A tyrosine on a short helix, beside a loop rich in glycine and proline, marks the site we are examining on a bacterial peptidyl-prolyl cis-trans isomerase. Facing it is an 85-residue minibinder. Every structure and binding effect here is computed, and none is measured.

Target: MQELQVEKTQHGQGVQAEKGKMVRVHYVGMLQDGTKFDSSRDRGEPIEFPLGVGYVIPGWDQGIAQLRVGDHARLTIPPHLGYGAGGVPGAIPPNATLIFDVELVDVR

Starting binder: DFNADMTDKDLEKLSKENNVEVIDFIAVLIKKKWYLHLIWKQDGKYYVAFFLSSKKSAKTPLSPKEYDTLDDAYDFVDDILLKNQ

Folding the sequences together gives this model.
């Protein structure tokens, strides 16, 4: 199976992400062919969720846990750490490898 | 996009376009955030996709969940909604 790939593209100096903490994240989500399917930047606000508890796909829980506030990273997420072989009808195609450009904005 | 105002006809269309059995779409506004859940059946399993948005609509689910029974799928939805009251 393919593994999660986390490539830090910009280094921050802020607080380390920690399981159980609330995080705020900006992202641009793309299919493997480069097609953008979503972006928090287009909405003008980051998303907020509790880290490491299964609120988001496993690739996000594992990848964002490696970041500090101010980090930018590219997450390459294989289907089994994303939305699986089935995808989500009307949202994510089956068996999708996803690429997320993320920025960890805040940890509380 | 998944919209808080989706109708039964919208769900039938989604089922046909994706060759799955869409069972329900649940939209609840709690503290200015929309909690949206899509429930469907595929290959003998039940799935819930959870969406969270400050708008009436959302594009990308936070996470799908797989369950053996429909009751378990609805229990997940109920738990999310109760936790966030």

Each candidate makes swaps in the reference, the best binder so far, and is judged against it.

Do W40R and S63A weaken or strengthen the binder's grip?

Result: They greatly weaken the predicted grip. Binder Trp40, on a strand, lies against target Val88 and Pro89, while Ser63 touches target Val56. Charge may suit that nonpolar loop poorly, but the candidate has no reliable pose, and neither swap is tested alone.

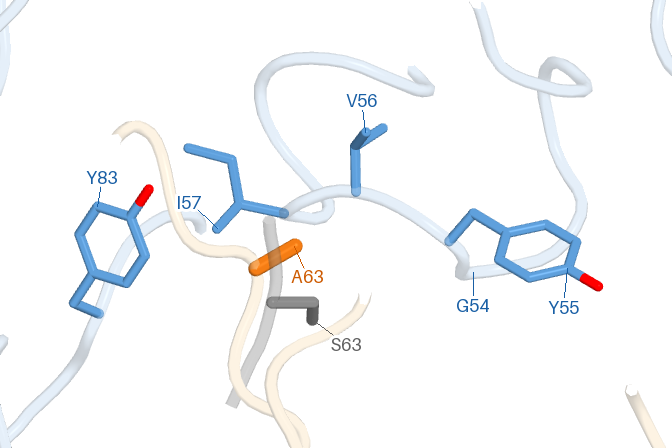
S63A near target Val56 and Tyr83, with the old side chain gray, the new one orange and target residues blue. Only one of the repeated predictions is pictured each time, with dashes for its possible hydrogen bonds; the text goes by what most predictions agree on, which may be fewer bonds.

What is the impact of L14V and P61F on binding strength?

Result: Predicted strength falls sharply, and the pose is uncertain. In the reference, the binder's helical Leu14 touches target Pro89. Its loop residue Pro61 rests on target Tyr83 and Val88, and hydrogen-bonds to that tyrosine through its backbone. Either swap could spoil the fit.

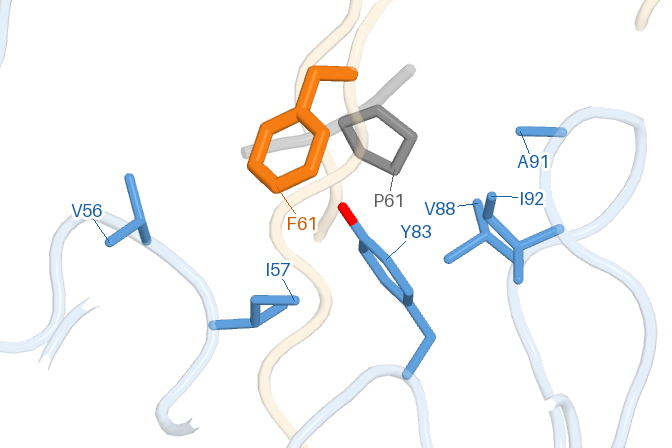
P61F, laid onto the earlier pose, near target Tyr83 and Val88.

Would L38I and K59R be a step backward?

Result: Yes, modelled binding worsens. Binder Leu38 only grazes target Pro89 from its strand, and loop residue Lys59 leans on target Asp38. Both swaps are conservative, yet no dependable pose emerges to explain the loss.

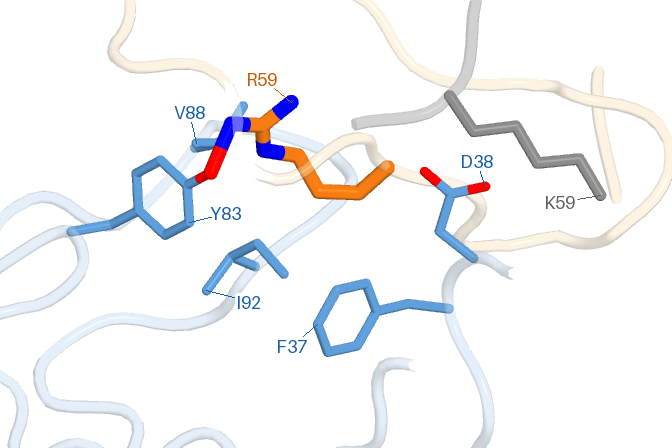
K59R near target Phe37 and Asp38.

How does P61W alter recognition of the target?

Result: Predicted recognition worsens. Tryptophan's placement is uncertain, but this lone swap suggests that a large, flat ring cannot replace proline's compact fit against target Tyr83 and Val88.

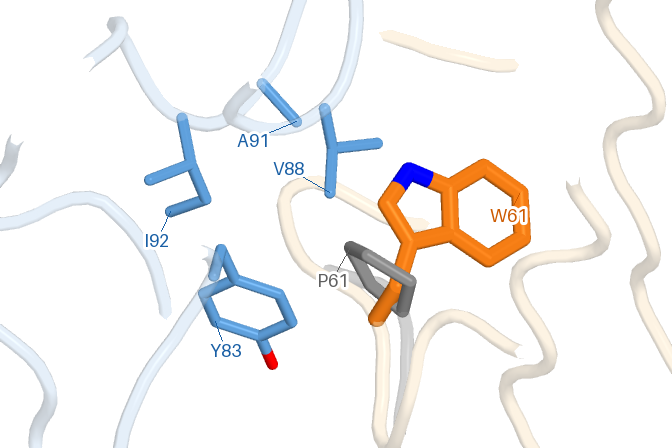
P61W near target Tyr83 and Val88.

Do L14E and L38F make a better or a worse binder?

Result: A much worse one, by prediction, with no trustworthy pose. Both binder leucines border target Pro89. Glutamate's charge or phenylalanine's bulk could be unwelcome beside that small nonpolar ring.

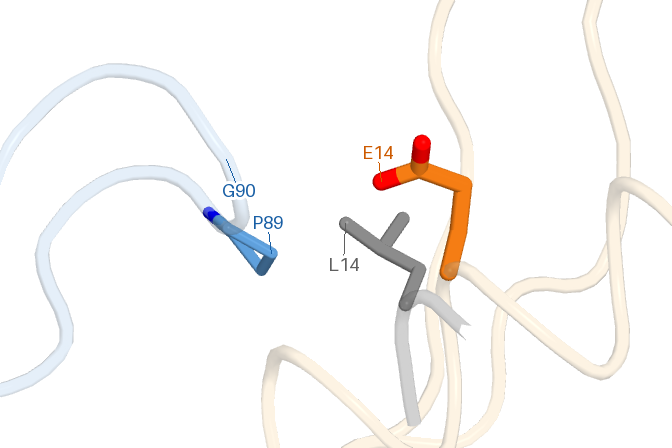
L14E near target Pro89 and Gly90.

Do L36M and S54K reduce binding?

Result: No, they increase predicted binding. In a binder loop, Ser54's hydrogen bond to target Glu45 gives way to packing and a salt bridge from Lys54. Strand position 36 makes no lasting target contact with either side chain, so the charge pair is the likelier cause, though it is not isolated. Both swaps enter the reference.

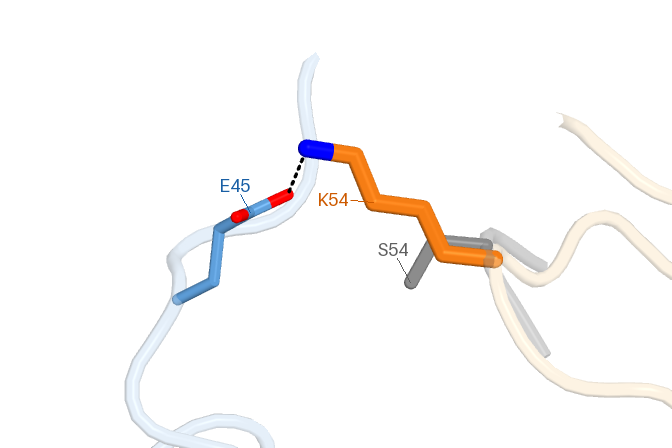
S54K near target Glu45.

Do H37F and K55R loosen or tighten the grip?

Result: They tighten it in the model. Binder Lys55 has no steady partner, whereas Arg55 reaches from the loop to lie against target Arg43 and hydrogen-bond to its backbone. Binder Leu62 also gains contact with target Val56. Strand position 37 stays clear of the target, though it could help through the fold. We keep both swaps.

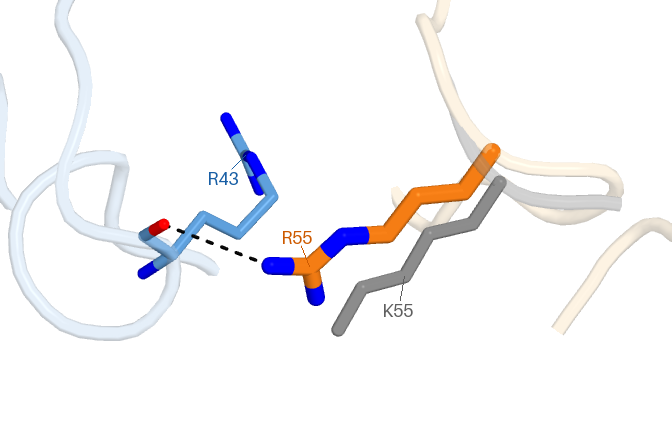
K55R near target Arg43.

What does P61K do to binding strength?

Result: Computed strength drops steeply, leaving no credible pose. A flexible, charged lysine probably supplies neither proline's backbone restraint nor its snug contact with target Tyr83 and Val88.

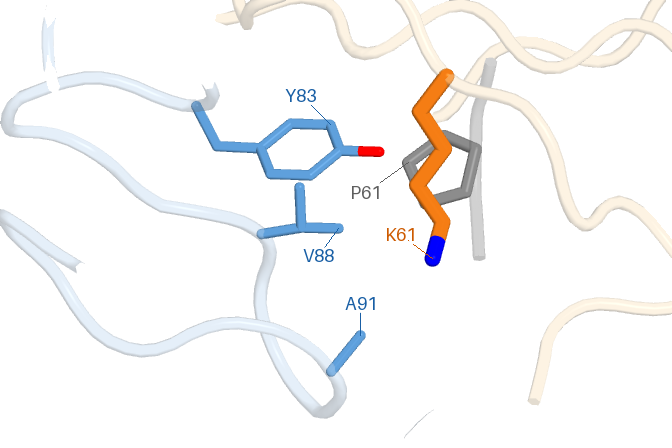
P61K near target Tyr83 and Val88.

Would L14S and T60Y set the binder back?

Result: Yes, predicted binding worsens greatly. Binder Thr60, in the loop, touches target Phe37 and Asp38 and hydrogen-bonds to the aspartate. Tyrosine may be too large there, and serine too short to replace Leu14 against target Pro89. Without a reliable pose, both ideas remain tentative.

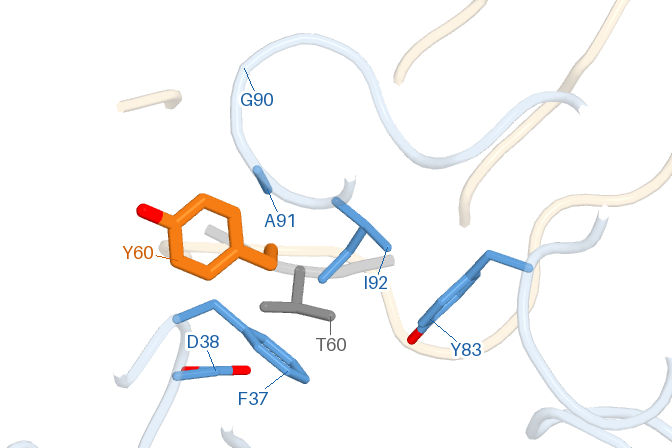
T60Y near target Phe37 and Asp38.

How does P64I change recognition?

Result: Predicted recognition improves greatly. Binder position 64, on a strand, touches target Tyr83 both before and after. The only added encounter brings binder Arg55 near the like charge of target Arg43, which hardly explains a gain. Perhaps isoleucine covers the tyrosine better, or its branched shape and free backbone NH suit a strand better than proline does. This candidate becomes the reference.

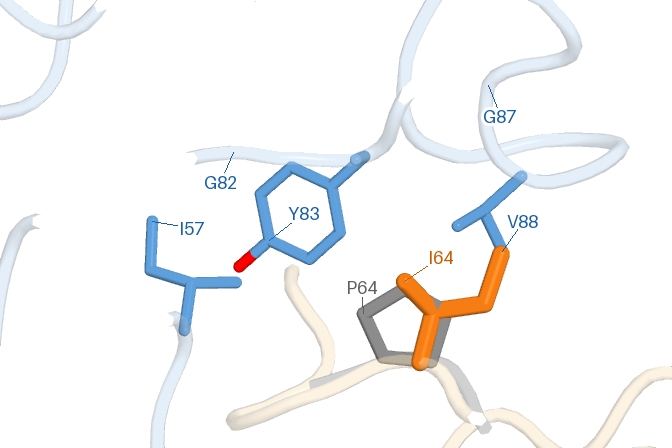
P64I near target Tyr83 and Val88.

Is the binder better or worse with L14H and I64Y?

Result: Far worse, the model predicts. Binder His14 trades leucine's packing on target Pro89 for a hydrogen bond to its backbone, and binder Leu38 loses contact with that proline. Tyr64 still meets target Tyr83. Lost nonpolar cover or an awkward aromatic fit could be responsible.

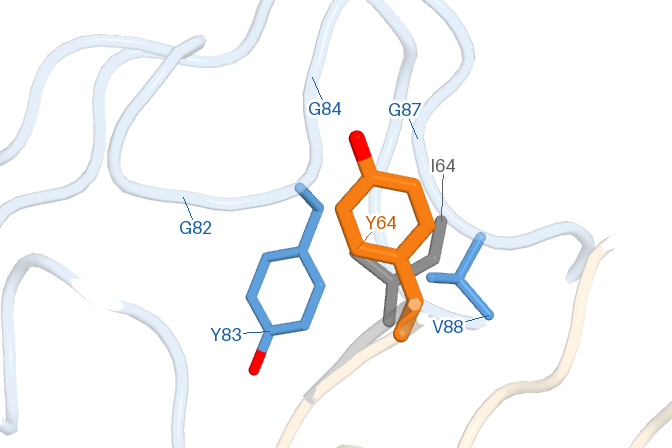
I64Y near target Tyr83 and Val88.

Do P61Y and L62V lessen binding?

Result: Yes, predicted binding falls heavily. Binder Tyr61 keeps its hold on target Tyr83 and adds Phe37 and Ala91, but loses Val88. Binder Val62 retains its strand's backbone bond to target Ile57 and adds target Tyr55. Nearby, binder Thr60 switches its hydrogen bonding from target Asp38 to Tyr27 and Arg43, and binder Arg55 loses its backbone bond. The new contacts may come at the price of a displaced loop.

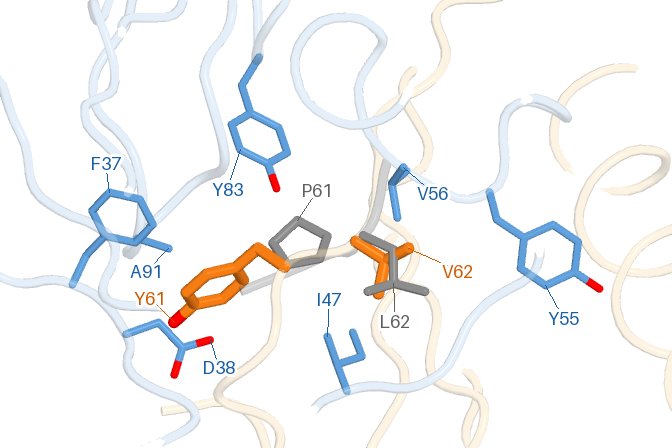
P61Y and L62V near target Phe37, Val56 and Tyr83.

Does W40H weaken or strengthen the grip?

Result: Neither, the predicted grip is essentially unchanged. Binder His40 gives up tryptophan's contact with target Val88 but still meets Pro89, so a smaller ring seems sufficient. The reference keeps Trp40.

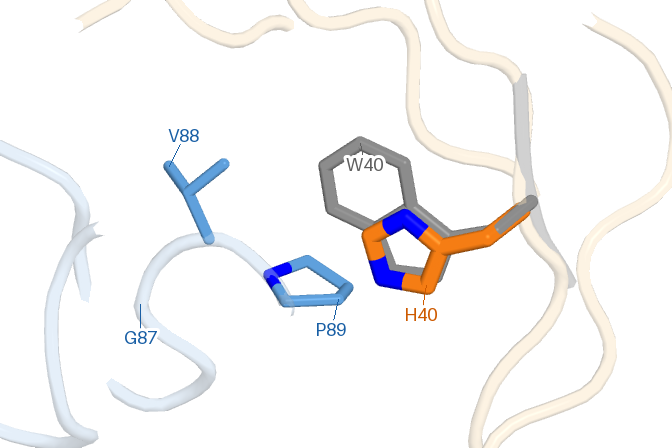
W40H near target Val88 and Pro89.

What effect do P61A and L62M have on binding strength?

Result: Modelled strength decreases sharply. Binder Ala61 keeps the backbone hydrogen bond to target Tyr83 but no longer packs against it or Val88. Met62 preserves leucine's contacts, while binder Phe2 leaves target Gly90. The missing proline ring is the likelier cause, suggesting that the hydrogen bond alone is insufficient.

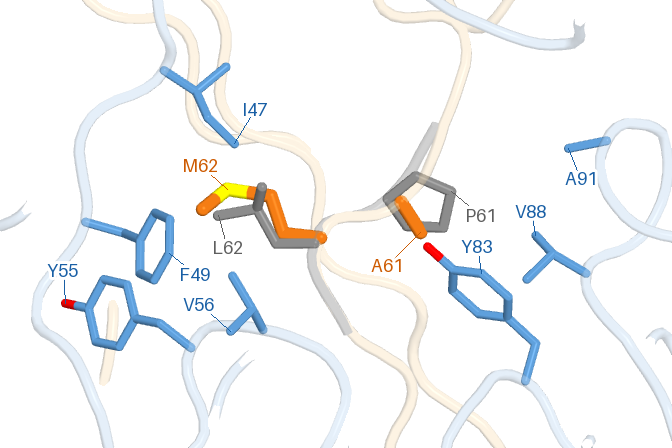
P61A and L62M near target Val56, Tyr83 and Val88.

Would A49V and K54R be a backward step?

Result: Yes, expected binding worsens. On a binder strand, Val49 presses against target Val88, which alanine only brushes, and Arg54 preserves lysine's salt bridge to target Glu45. These contacts do not explain the decline.

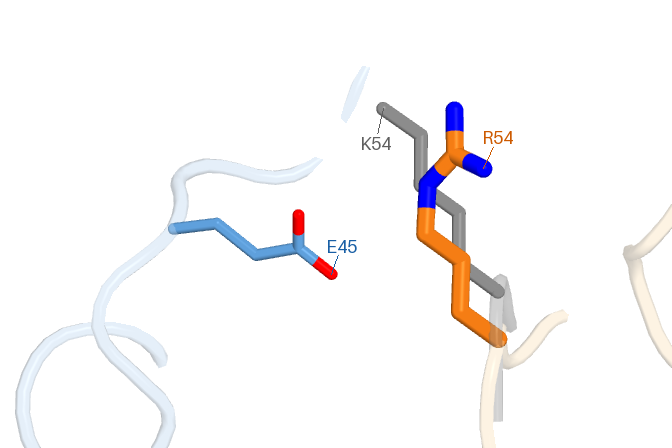
K54R near target Glu45.

How do R55Y and N84L affect recognition?

Result: Recognition worsens in the prediction. Tyrosine at binder position 55 scarcely reaches target Arg43, losing arginine's bond to its backbone. On the binder's second helix, Leu84 cannot make Asn84's hydrogen bond to target Tyr55, and binder Lys59 also leaves target Asp38. Together, the lost polar links plausibly account for it.

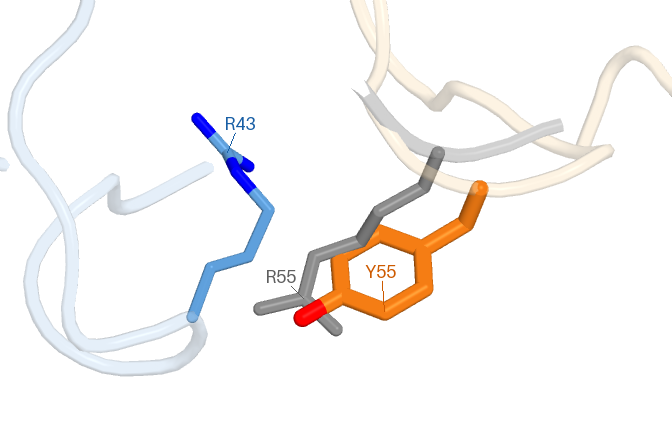
R55Y near target Arg43.

Do F2V and I80L yield a better or a worse binder?

Result: Neither, it stays comparable in the model. The swaps remove the contacts of binder Phe2, near the chain's start, with target Gly90 and of helical Ile80 with target Tyr55. Binder Arg55 and Ser63 lose hydrogen bonds too. Gains may compensate: binder Asp1 bonds to the Gly90 backbone, while Ala49 and Leu62 meet target Val88 and Tyr55, respectively. The reference stands.

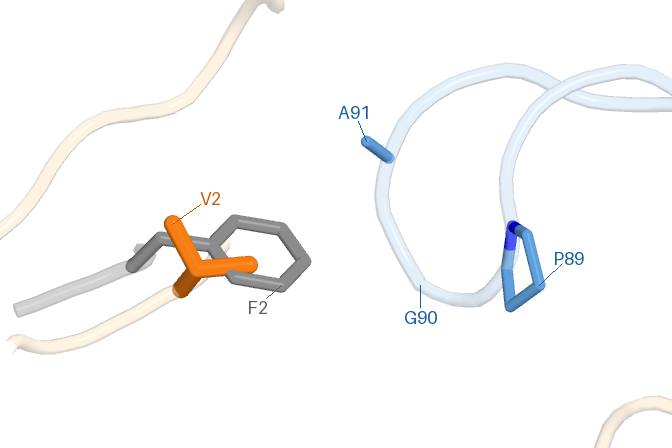
F2V near target Pro89 and Gly90.

Do F50V and P61N reduce binding?

Result: Yes, they greatly reduce predicted binding. Valine loses the contact that binder Phe50 makes from its strand to target Tyr55. Binder Asn61 adds a hydrogen bond to target Tyr83 but loses Val88. The extra polar link apparently cannot repay the lost packing.

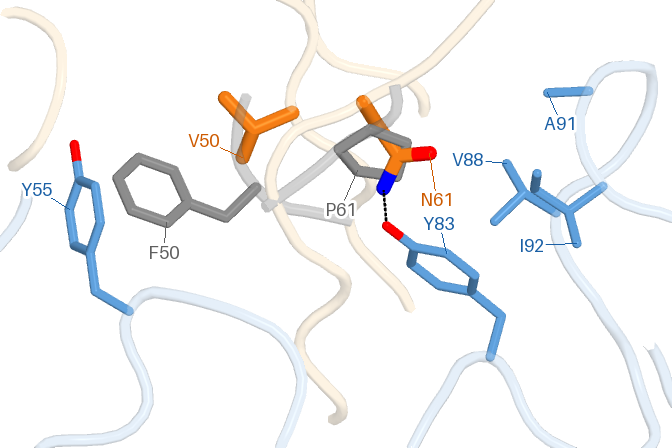
F50V and P61N near target Tyr55, Tyr83 and Val88.

Do F50R and L62H slacken or firm up the grip?

Result: They slacken the predicted grip. Binder Arg50 still lies against target Tyr55. His62 keeps the backbone bond to target Ile57, but leaves Val56 to touch Tyr55 and bond to its backbone. Binder Ser63 and Asn84 both lose their hydrogen bonds to that tyrosine, so polar replacements may unsettle this patch.

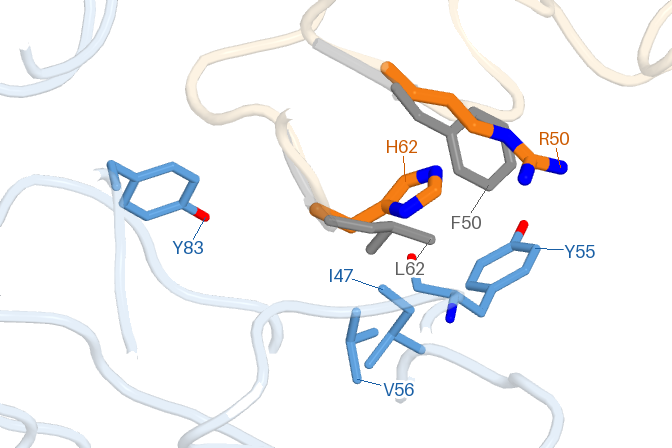
F50R and L62H near target Tyr55 and Val56.

The best design is therefore the candidate that introduces P64I, carrying L36M, H37F, S54K and K55R as well. It is predicted to bind far better than the starting binder, with a confidently modelled interface.

Final binder: DFNADMTDKDLEKLSKENNVEVIDFIAVLIKKKWYMFLIWKQDGKYYVAFFLSKRKSAKTPLSIKEYDTLDDAYDFVDDILLKNQ

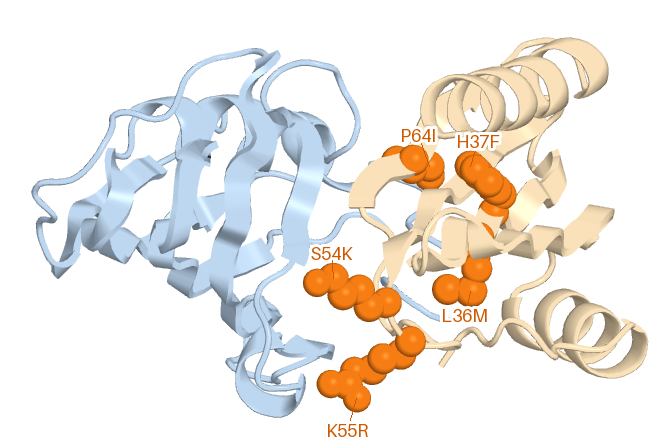
The final complex, with the target pale blue, the binder pale orange and side chains that differ from the start as orange spheres.

What does this target want? The predictions favor compact nonpolar side chains against its Tyr83: proline at binder position 61, which also reaches target Val88, and isoleucine at 64. Beside them, binder Leu62 pairs its backbone with target Ile57 and covers Val56, while Phe50 and Asn84 offer target Tyr55 a ring and a hydrogen bond. Around target Pro89, the predictions favor binder Leu14 and Leu38, on the evidence of paired swaps, and a ring at 40, either tryptophan or histidine.

On the polar side, they favor binder Thr60 at target Asp38, Lys54 opposite target Glu45, and Arg55 reaching the backbone of target Arg43. They argue against replacing binder Pro61 with anything tried here, whether larger, smaller or charged, and against trading nonpolar packing for an extra hydrogen bond.